# A minibinder against a LytTR family DNA-binding domain-containing protein

The target is a LytTR family DNA-binding domain-containing protein, or possibly a single domain of it.

Target sequence: MEISFCEDPTANPPRVVVYAQQRDAAVDVLLQRISLLSSRDMIQARSPNGAVILKVSDIALFRSYNKQVFARYGGHDLVVRETLKSLEHSLPEHLFQRISNSVIVNLRFLRRFDLHANGVISATLRDETSVKVTGTYMDTLKERLISS

Starting binder sequence: MPKPNKIKITVTPSDDGKSYHLTIEIEEDTDPEVRRYAFELIERISGSPPTTVKEMEKALERVLKEFEEEEEEQ

Computed backbone of the complex, before any changes:
Amino acid sequence: MEISFCEDPTANPPRVVVYAQQRDAAVDVLLQRISLLSSRDMIQARSPNGAVILKVSDIALFRSYNKQVFARYGGHDLVVRETLKSLEHSLPEHLFQRISNSVIVNLRFLRRFDLHANGVISATLRDETSVKVTGTYMDTLKERLISS
Amino acid sequence: MPKPNKIKITVTPSDDGKSYHLTIEIEEDTDPEVRRYAFELIERISGSPPTTVKEMEKALERVLKEFEEEEEEQ
């Protein structure tokens, strides 16, 4: 197996491409192993008392407001110095789903959906946080659920 | 698809009685695959939302039957 690096200033996040004669079981295992390496399990956040390391599986959601990104952990909002776009590509795909321009939700914390006749959809998490779901992200979410 | 015995679905009339509120509740210990099933249910219903409680209940029955037929065809 040959491994190389190609510098591309526009590749943010980094991109991995596997070239093979055909897609078979060995290629599928390789792709799965690469996907597991790209999934993070810890993230650094900031609290009033300094930097803290959080287990991502225990984070209920990430939310952007006032040009800052916050992680909801144990009922507290802690600042994370990453964008939602960066987080979307590094977080475990099977646990996290972006549901709006400003919110990524942990599916383990999802408790309830509410659909109103006017078409508004809201999602409520176990920590009582309620967030709006936009139709554009609902289509993307369906595709991820079907493919998993 | 997993059977949604850990998902509770409720259709409630609006306060003025002219419309509805569909709620899909997920139990505490439900795993992510069942939670994803709830996303699919809400999406299929929200694509053409009915205007009355009775119409919503019929639409819900139709979507659930569609899921069962799709699983049997696989």

All structures and binding outcomes here are computed predictions, with no experiment behind them.

## A binder loop and the main contact face

The first variant changes the binder's Thr51 to Lys, at a loop position with no steady target contact. This swap is predicted to help binding, and it is carried forward in the best design so far. Lys51 stays clear of the target too, although the binder's Pro32 now rests against the target's Leu107. The contacts offer no direct explanation for the gain.

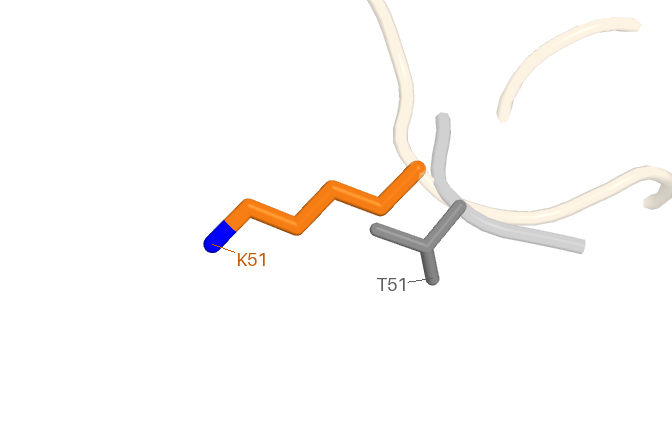
Thr51 to Lys, with the old side chain gray and the new one orange; target residues, blue in these close-ups, are too distant to appear. Dashes in these pictures mark polar contacts in a single prediction; the text counts only contacts that most of the models share.

The next variant combines Glu25 to Leu, Arg35 to Met and Phe39 to Asp. Glu25, in the binder's second strand, lies against the target's Arg112. In the binder's first helix, Arg35 touches the target's Leu107 and Arg108 and hydrogen-bonds to the backbone of Leu107 and Leu110, while Phe39 meets the target's Gln97, Ile99 and Phe113.

With these swaps in place, predicted binding is far weaker than for the best design so far, and no reliable bound arrangement emerges. Putting a carboxylate in a largely nonpolar site is a plausible cause, but the swaps cannot be judged separately.

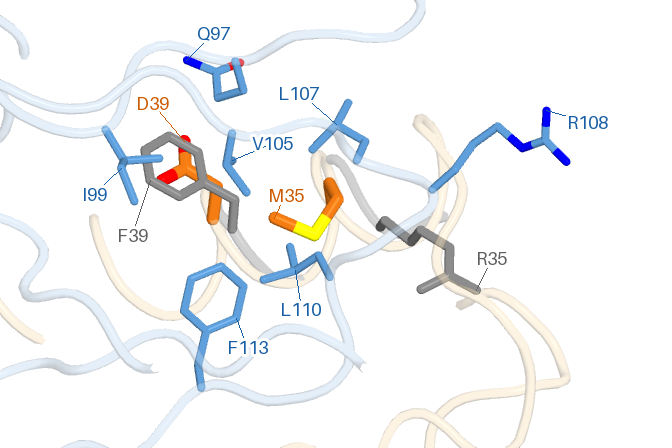
Arg35 to Met and Phe39 to Asp, laid onto the earlier pose near the target's Gln97, Ile99, Leu107, Arg108, Leu110 and Phe113.

## The paired strands

Another variant changes Tyr20 to Phe, where the binder's second strand touches the target's Ala117. If the binder undergoes this swap, the complex is expected to form less readily. Phe20 still touches Ala117; elsewhere, the binder's Ile26 gains a backbone hydrogen bond to the target's Arg111, and Pro32 leaves the target's Leu107. The tyrosine hydroxyl may be useful, though no target contact shows why.

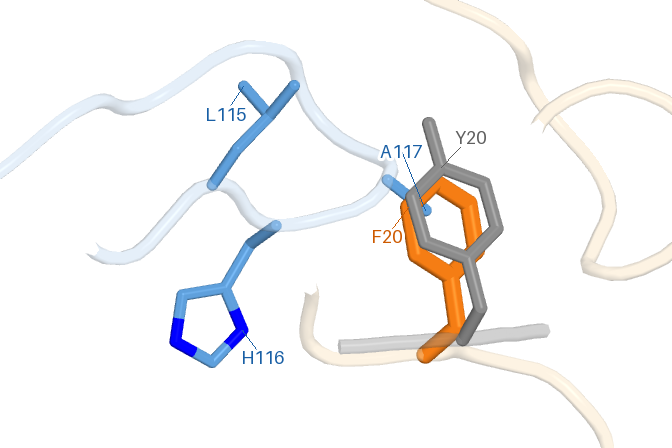
Tyr20 to Phe beside the target's Leu115, His116 and Ala117.

Further along that strand comes Ile26 to Leu. The isoleucine nestles against the target's Leu110 and Arg111 and pairs with Arg111 backbone to backbone. Engineered into the best design so far, the swap loosens predicted binding. Leucine keeps the same contacts, so the difference may lie in shape: isoleucine branches at its first side-chain carbon, which suits a strand.

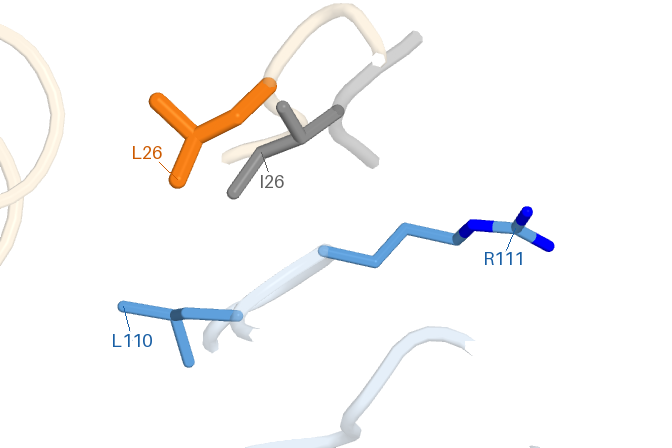
Ile26 to Leu beside the target's Leu110 and Arg111.

Ile26 to Asn puts a polar side chain at the same position, next to the target's Leu110 and Arg111. Due to this swap, the modelled interaction is severely undermined, and the binder cannot be placed with confidence. Asparagine lacks both isoleucine's branching pattern and its nonpolar surface, which may be why it fares worse than leucine.

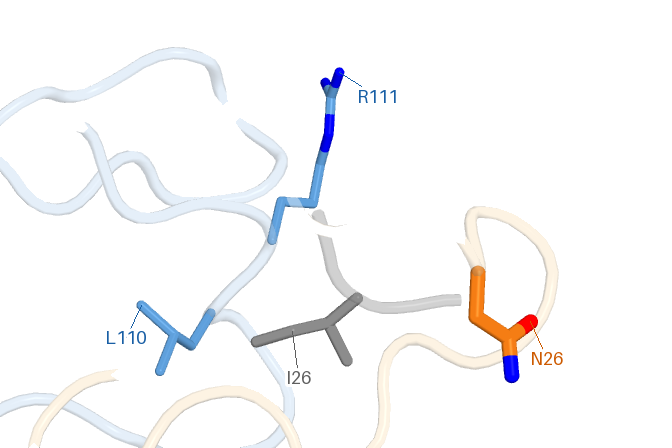
Ile26 to Asn, laid onto the earlier pose by the target's Leu110 and Arg111.

Consider Thr23 to Arg, also in this strand, where threonine touches the target's Arg112 and hydrogen-bonds to its Asp114. The swap leaves predicted binding about the same and is not kept. Arg23 lies against both residues and forms a salt bridge with Asp114, but nearby Arg112 shares its positive charge. Attraction and repulsion may roughly cancel.

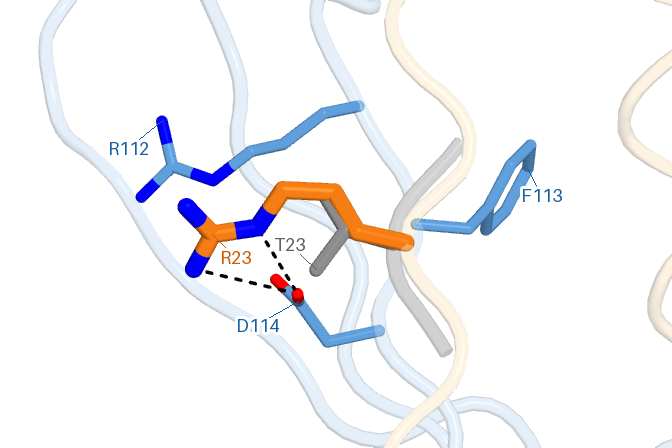
Thr23 to Arg across from the target's Arg112, Phe113 and Asp114.

## The helices and the nonpolar patch

Ile42 to Trp alters a residue of the binder's first helix that sits on the target's Phe113, Leu115 and Ile121. With tryptophan in place, predicted binding is far weaker, and the model finds no trustworthy complex. The patch is nonpolar, but the large indole ring probably does not fit the space that isoleucine fills.

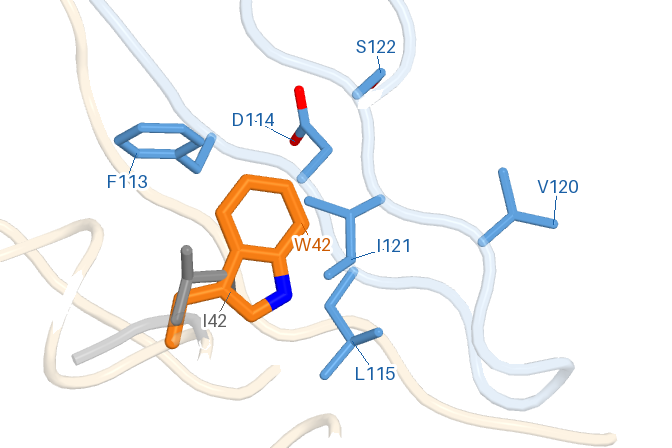
Ile42 to Trp, laid onto the earlier pose near the target's Phe113, Leu115 and Ile121.

In the binder's second helix, Met56 only grazes the target's Leu115. If the binder undergoes Met56 to Ile, the complex is expected to form far less readily, and its geometry becomes uncertain. So faint a contact hardly explains the loss. A stiff, branched side chain in place of flexible methionine may disturb the binder's own packing.

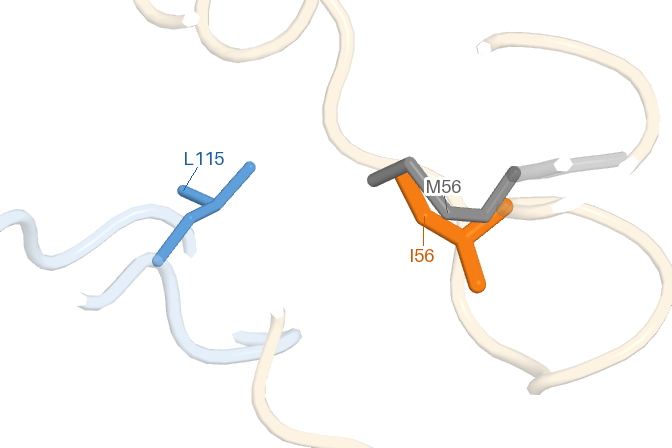
Met56 to Ile near the target's Leu115.

## Along the strand and the first helix

Glu25 to Asp shortens the binder side chain that lies against the target's Arg112. Introduced into the best design so far, it loosens predicted binding. Asp25 still touches Arg112, and the binder's Ile26 gains contact with the target's Phe113. Since the charge is unchanged, aspartate's shorter reach or poorer suitability for strands may be responsible.

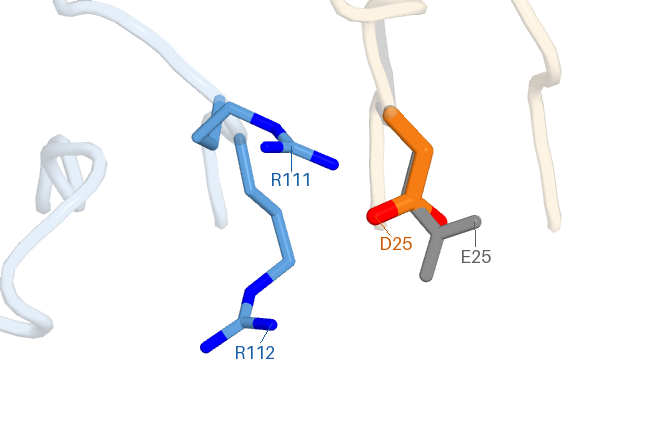
Glu25 to Asp beside the target's Arg111 and Arg112.

The next variant joins Thr23 to Arg with Arg35 to Tyr and Glu43 to Leu. Thr23 contacts the target's Arg112 and Asp114, Arg35 engages its Leu107, Arg108 and Leu110, and Glu43, in the first helix, has no steady partner. Due to these swaps, the predicted interaction is reinforced, and all three are carried forward.

Arg23 again forms its salt bridge with the target's Asp114. Tyr35 gives up arginine's hydrogen bonds and lies against the target's Leu107, Arg108 and Leu110, while Leu43 reaches the target's Met138. Because Arg23 alone was neutral, better nonpolar packing by the helix is a likely source of the gain, though neither helix swap is tested alone.

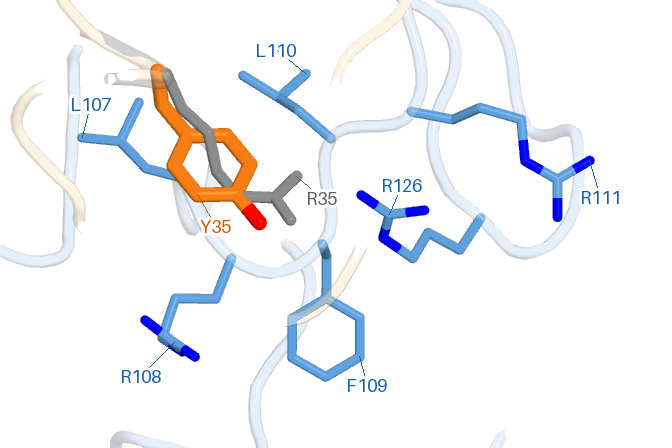
Arg35 to Tyr among the target's Leu107, Arg108, Leu110 and Arg126.

Take Phe39 to Asn, which removes the binder ring that rests on the target's Gln97, Ile99, Phe113 and Val133. It is predicted to hurt binding badly. Asn39 touches the target's Met138 instead, Tyr35 picks up the target's Gln97 and Phe113, and the binder's His21 loses its hydrogen bond to the target's Asp114. A small polar group seems unable to fill this site, in keeping with the earlier variant containing Asp39.

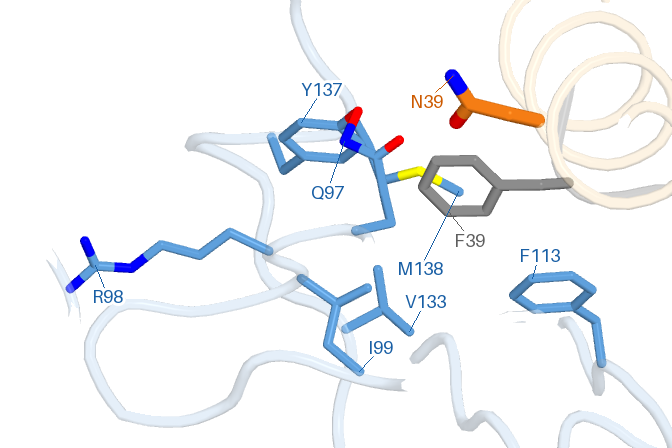
Phe39 to Asn near the target's Gln97, Ile99, Phe113, Val133 and Met138.

Leu43 to Asp puts a charge where the binder touches the target's Met138. With aspartate in place, predicted binding is weaker than for the best design so far. Asp43 forms a salt bridge with the target's Lys142, but the binder shifts: Tyr35 leaves the target's Leu107, and Ala38 leaves its Phe113. An exposed ion pair apparently does not make up for the lost packing.

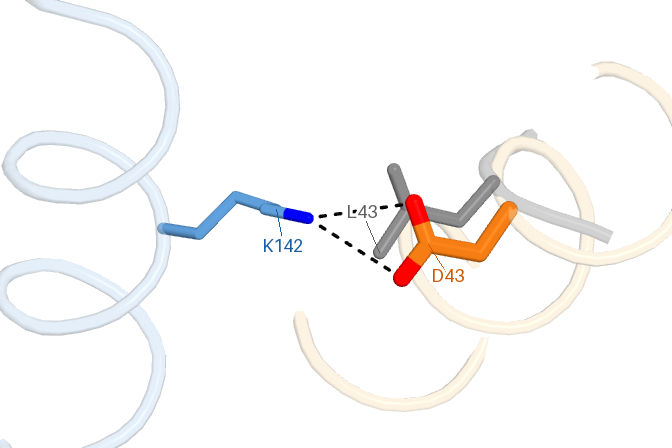
Leu43 to Asp by the target's Lys142, with the old binder laid onto the new pose.

## The connecting loop and the adjoining helix

Thr30, in the loop between the binder's second strand and first helix, hydrogen-bonds through its backbone to the target's Arg108. If the binder undergoes Thr30 to Ala, the complex is expected to form about as readily, and the swap is not kept. The bond persists, presumably because it needs no particular side chain.

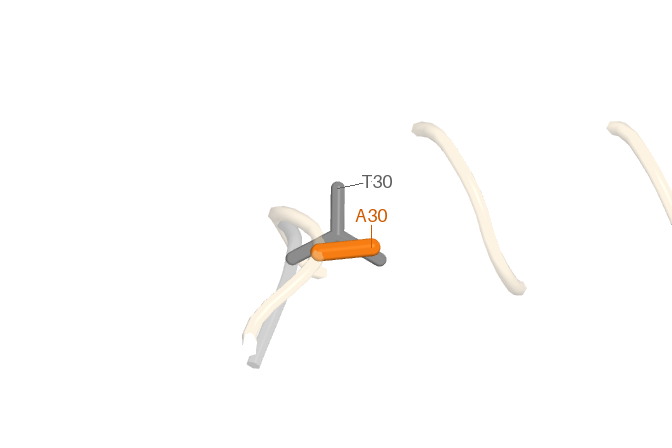
Thr30 to Ala, with no target residue near enough to be drawn.

Glu27 to Val changes a residue of the same loop that just brushes the target's Arg126. Built into the best design so far, it loosens predicted binding. Val27 has no steady target contact, the binder's Glu28 loses the target's Arg126, and Ile26 loses the target's Phe113. Glutamate may help position the loop near this positively charged part of the target.

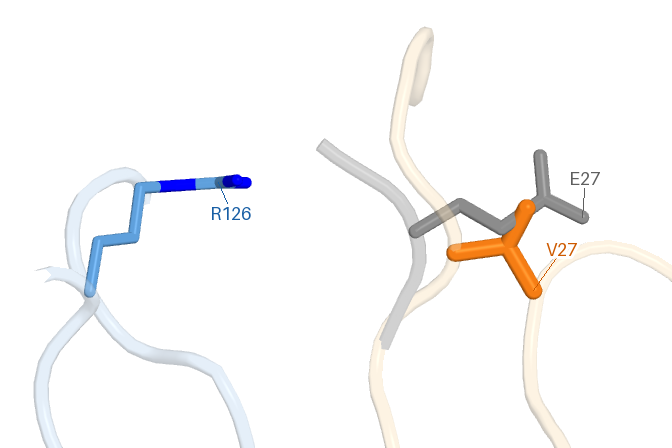
Glu27 to Val near the target's Arg126.

A further variant combines Pro32 to Arg, Phe39 to Leu and Ile42 to Leu, all in the binder's first helix. On the target, Pro32 touches His94, Phe39 meets Gln97, Ile99, Phe113 and Val133, and Ile42 covers Phe113, Asp114, Leu115 and Ile121. Due to these swaps, the modelled interaction is undermined.

Arg32 hydrogen-bonds to the target's Ser148 and Glu93 backbone and touches its Leu145. Leu42 keeps most of isoleucine's partners, whereas Leu39 turns to the target's Met138 and Leu141. Vacating the phenylalanine site may be the cost, as with Asn39, but no single swap can be blamed.

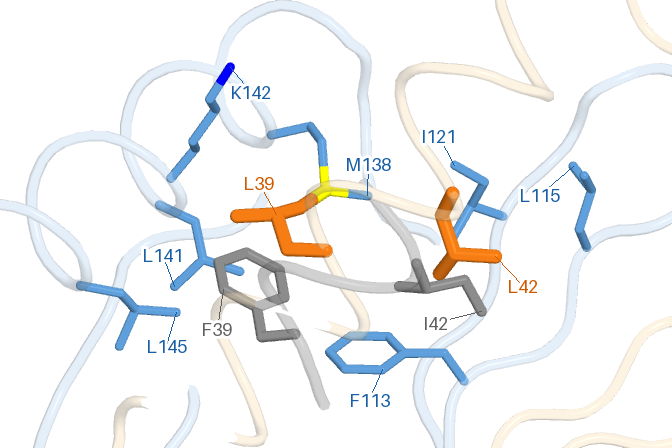
Phe39 to Leu and Ile42 to Leu among the target's Phe113, Leu115, Ile121, Met138 and Leu141.

Now consider Pro32 to Ile alone, replacing the binder proline that touches the target's His94. It is predicted to help binding and joins the best design so far. Ile32 lies against the target's Leu107 and Arg108, as Tyr35 does, and probably extends the nonpolar cover over that short target helix.

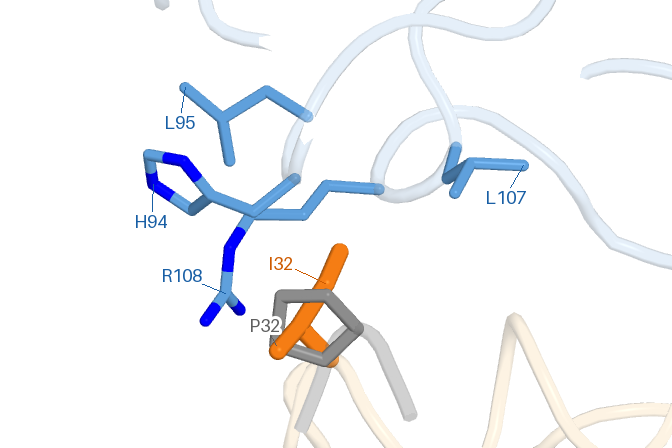
Pro32 to Ile near the target's His94, Leu95, Leu107 and Arg108.

Thr30 to Arg returns to the binder residue whose backbone bonds to the target's Arg108. With arginine in place, predicted binding is about the same, and threonine stays. The bond survives as it did with alanine, again suggesting that the side chain matters little.

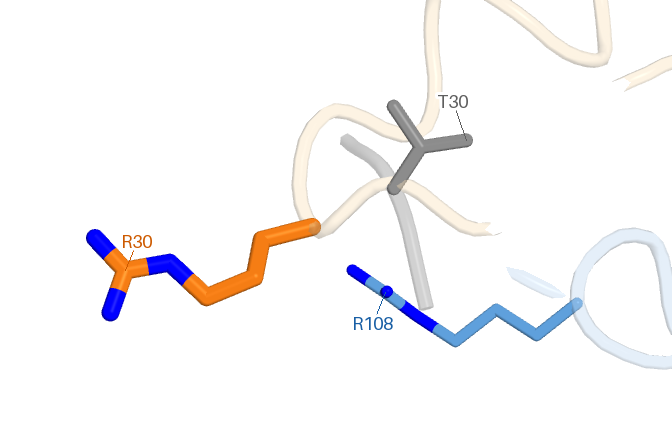
Thr30 to Arg beside the target's Arg108.

Glu33, in the binder's first helix, has no steady target contact. If the binder undergoes Glu33 to Ala, the complex is expected to form about as readily, and this swap is also set aside. Ala33 makes no steady contact either, so the position probably lies outside the interface.

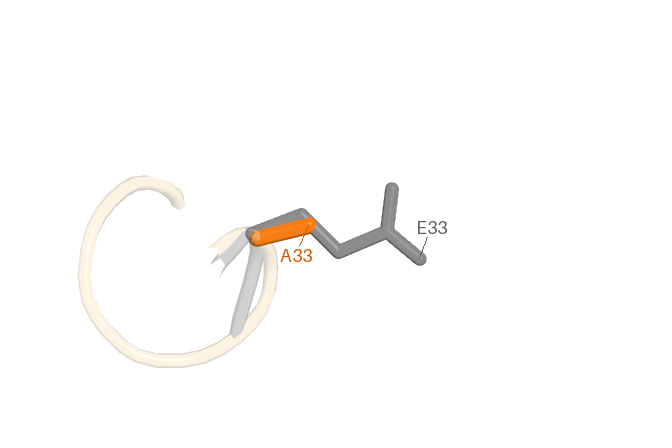
Glu33 to Ala, with the old binder laid onto the new pose and no target residue near enough to be drawn.

## The whole interface

The best design overall carries Thr23 to Arg, Pro32 to Ile, Arg35 to Tyr, Glu43 to Leu and Thr51 to Lys. Its predicted binding is far better than the starting design's, and its interface is modelled with confidence.

Final binder sequence: MPKPNKIKITVTPSDDGKSYHLRIEIEEDTDIEVYRYAFELILRISGSPPKTVKEMEKALERVLKEFEEEEEEQ

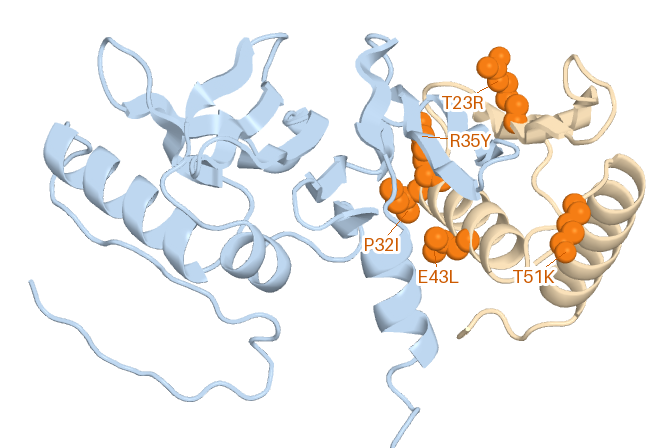
The final complex, with the target pale blue, the binder pale orange and side chains that differ from the start as orange spheres.

The predictions favor a binder that pairs one strand with the target and lays a helix alongside. The backbones of binder Leu22, Ile24 and Ile26 bond to target Leu115, Phe113 and Arg111. On the binder strand, isoleucine is preferred at 26, tyrosine at 20 and glutamate over aspartate at 25, while threonine and arginine both serve at 23.

On the helix, the predictions favor nonpolar side chains of matching shape. Phe39 fills the site by the target's Gln97, Ile99 and Phe113, and Ile42 covers its Phe113, Leu115 and Ile121. Ile32 and Tyr35 lie over the target's Leu107 and Arg108, and Leu43 meets its Met138. Binder positions 30 and 33 tolerate the swaps tried, whereas Glu27, Lys51 and Met56 are worth keeping despite little or no target contact.

The predictions argue against small polar residues at binder positions 26 and 39, tryptophan's bulk at 42, and trading the nonpolar contact at 43 for a salt bridge.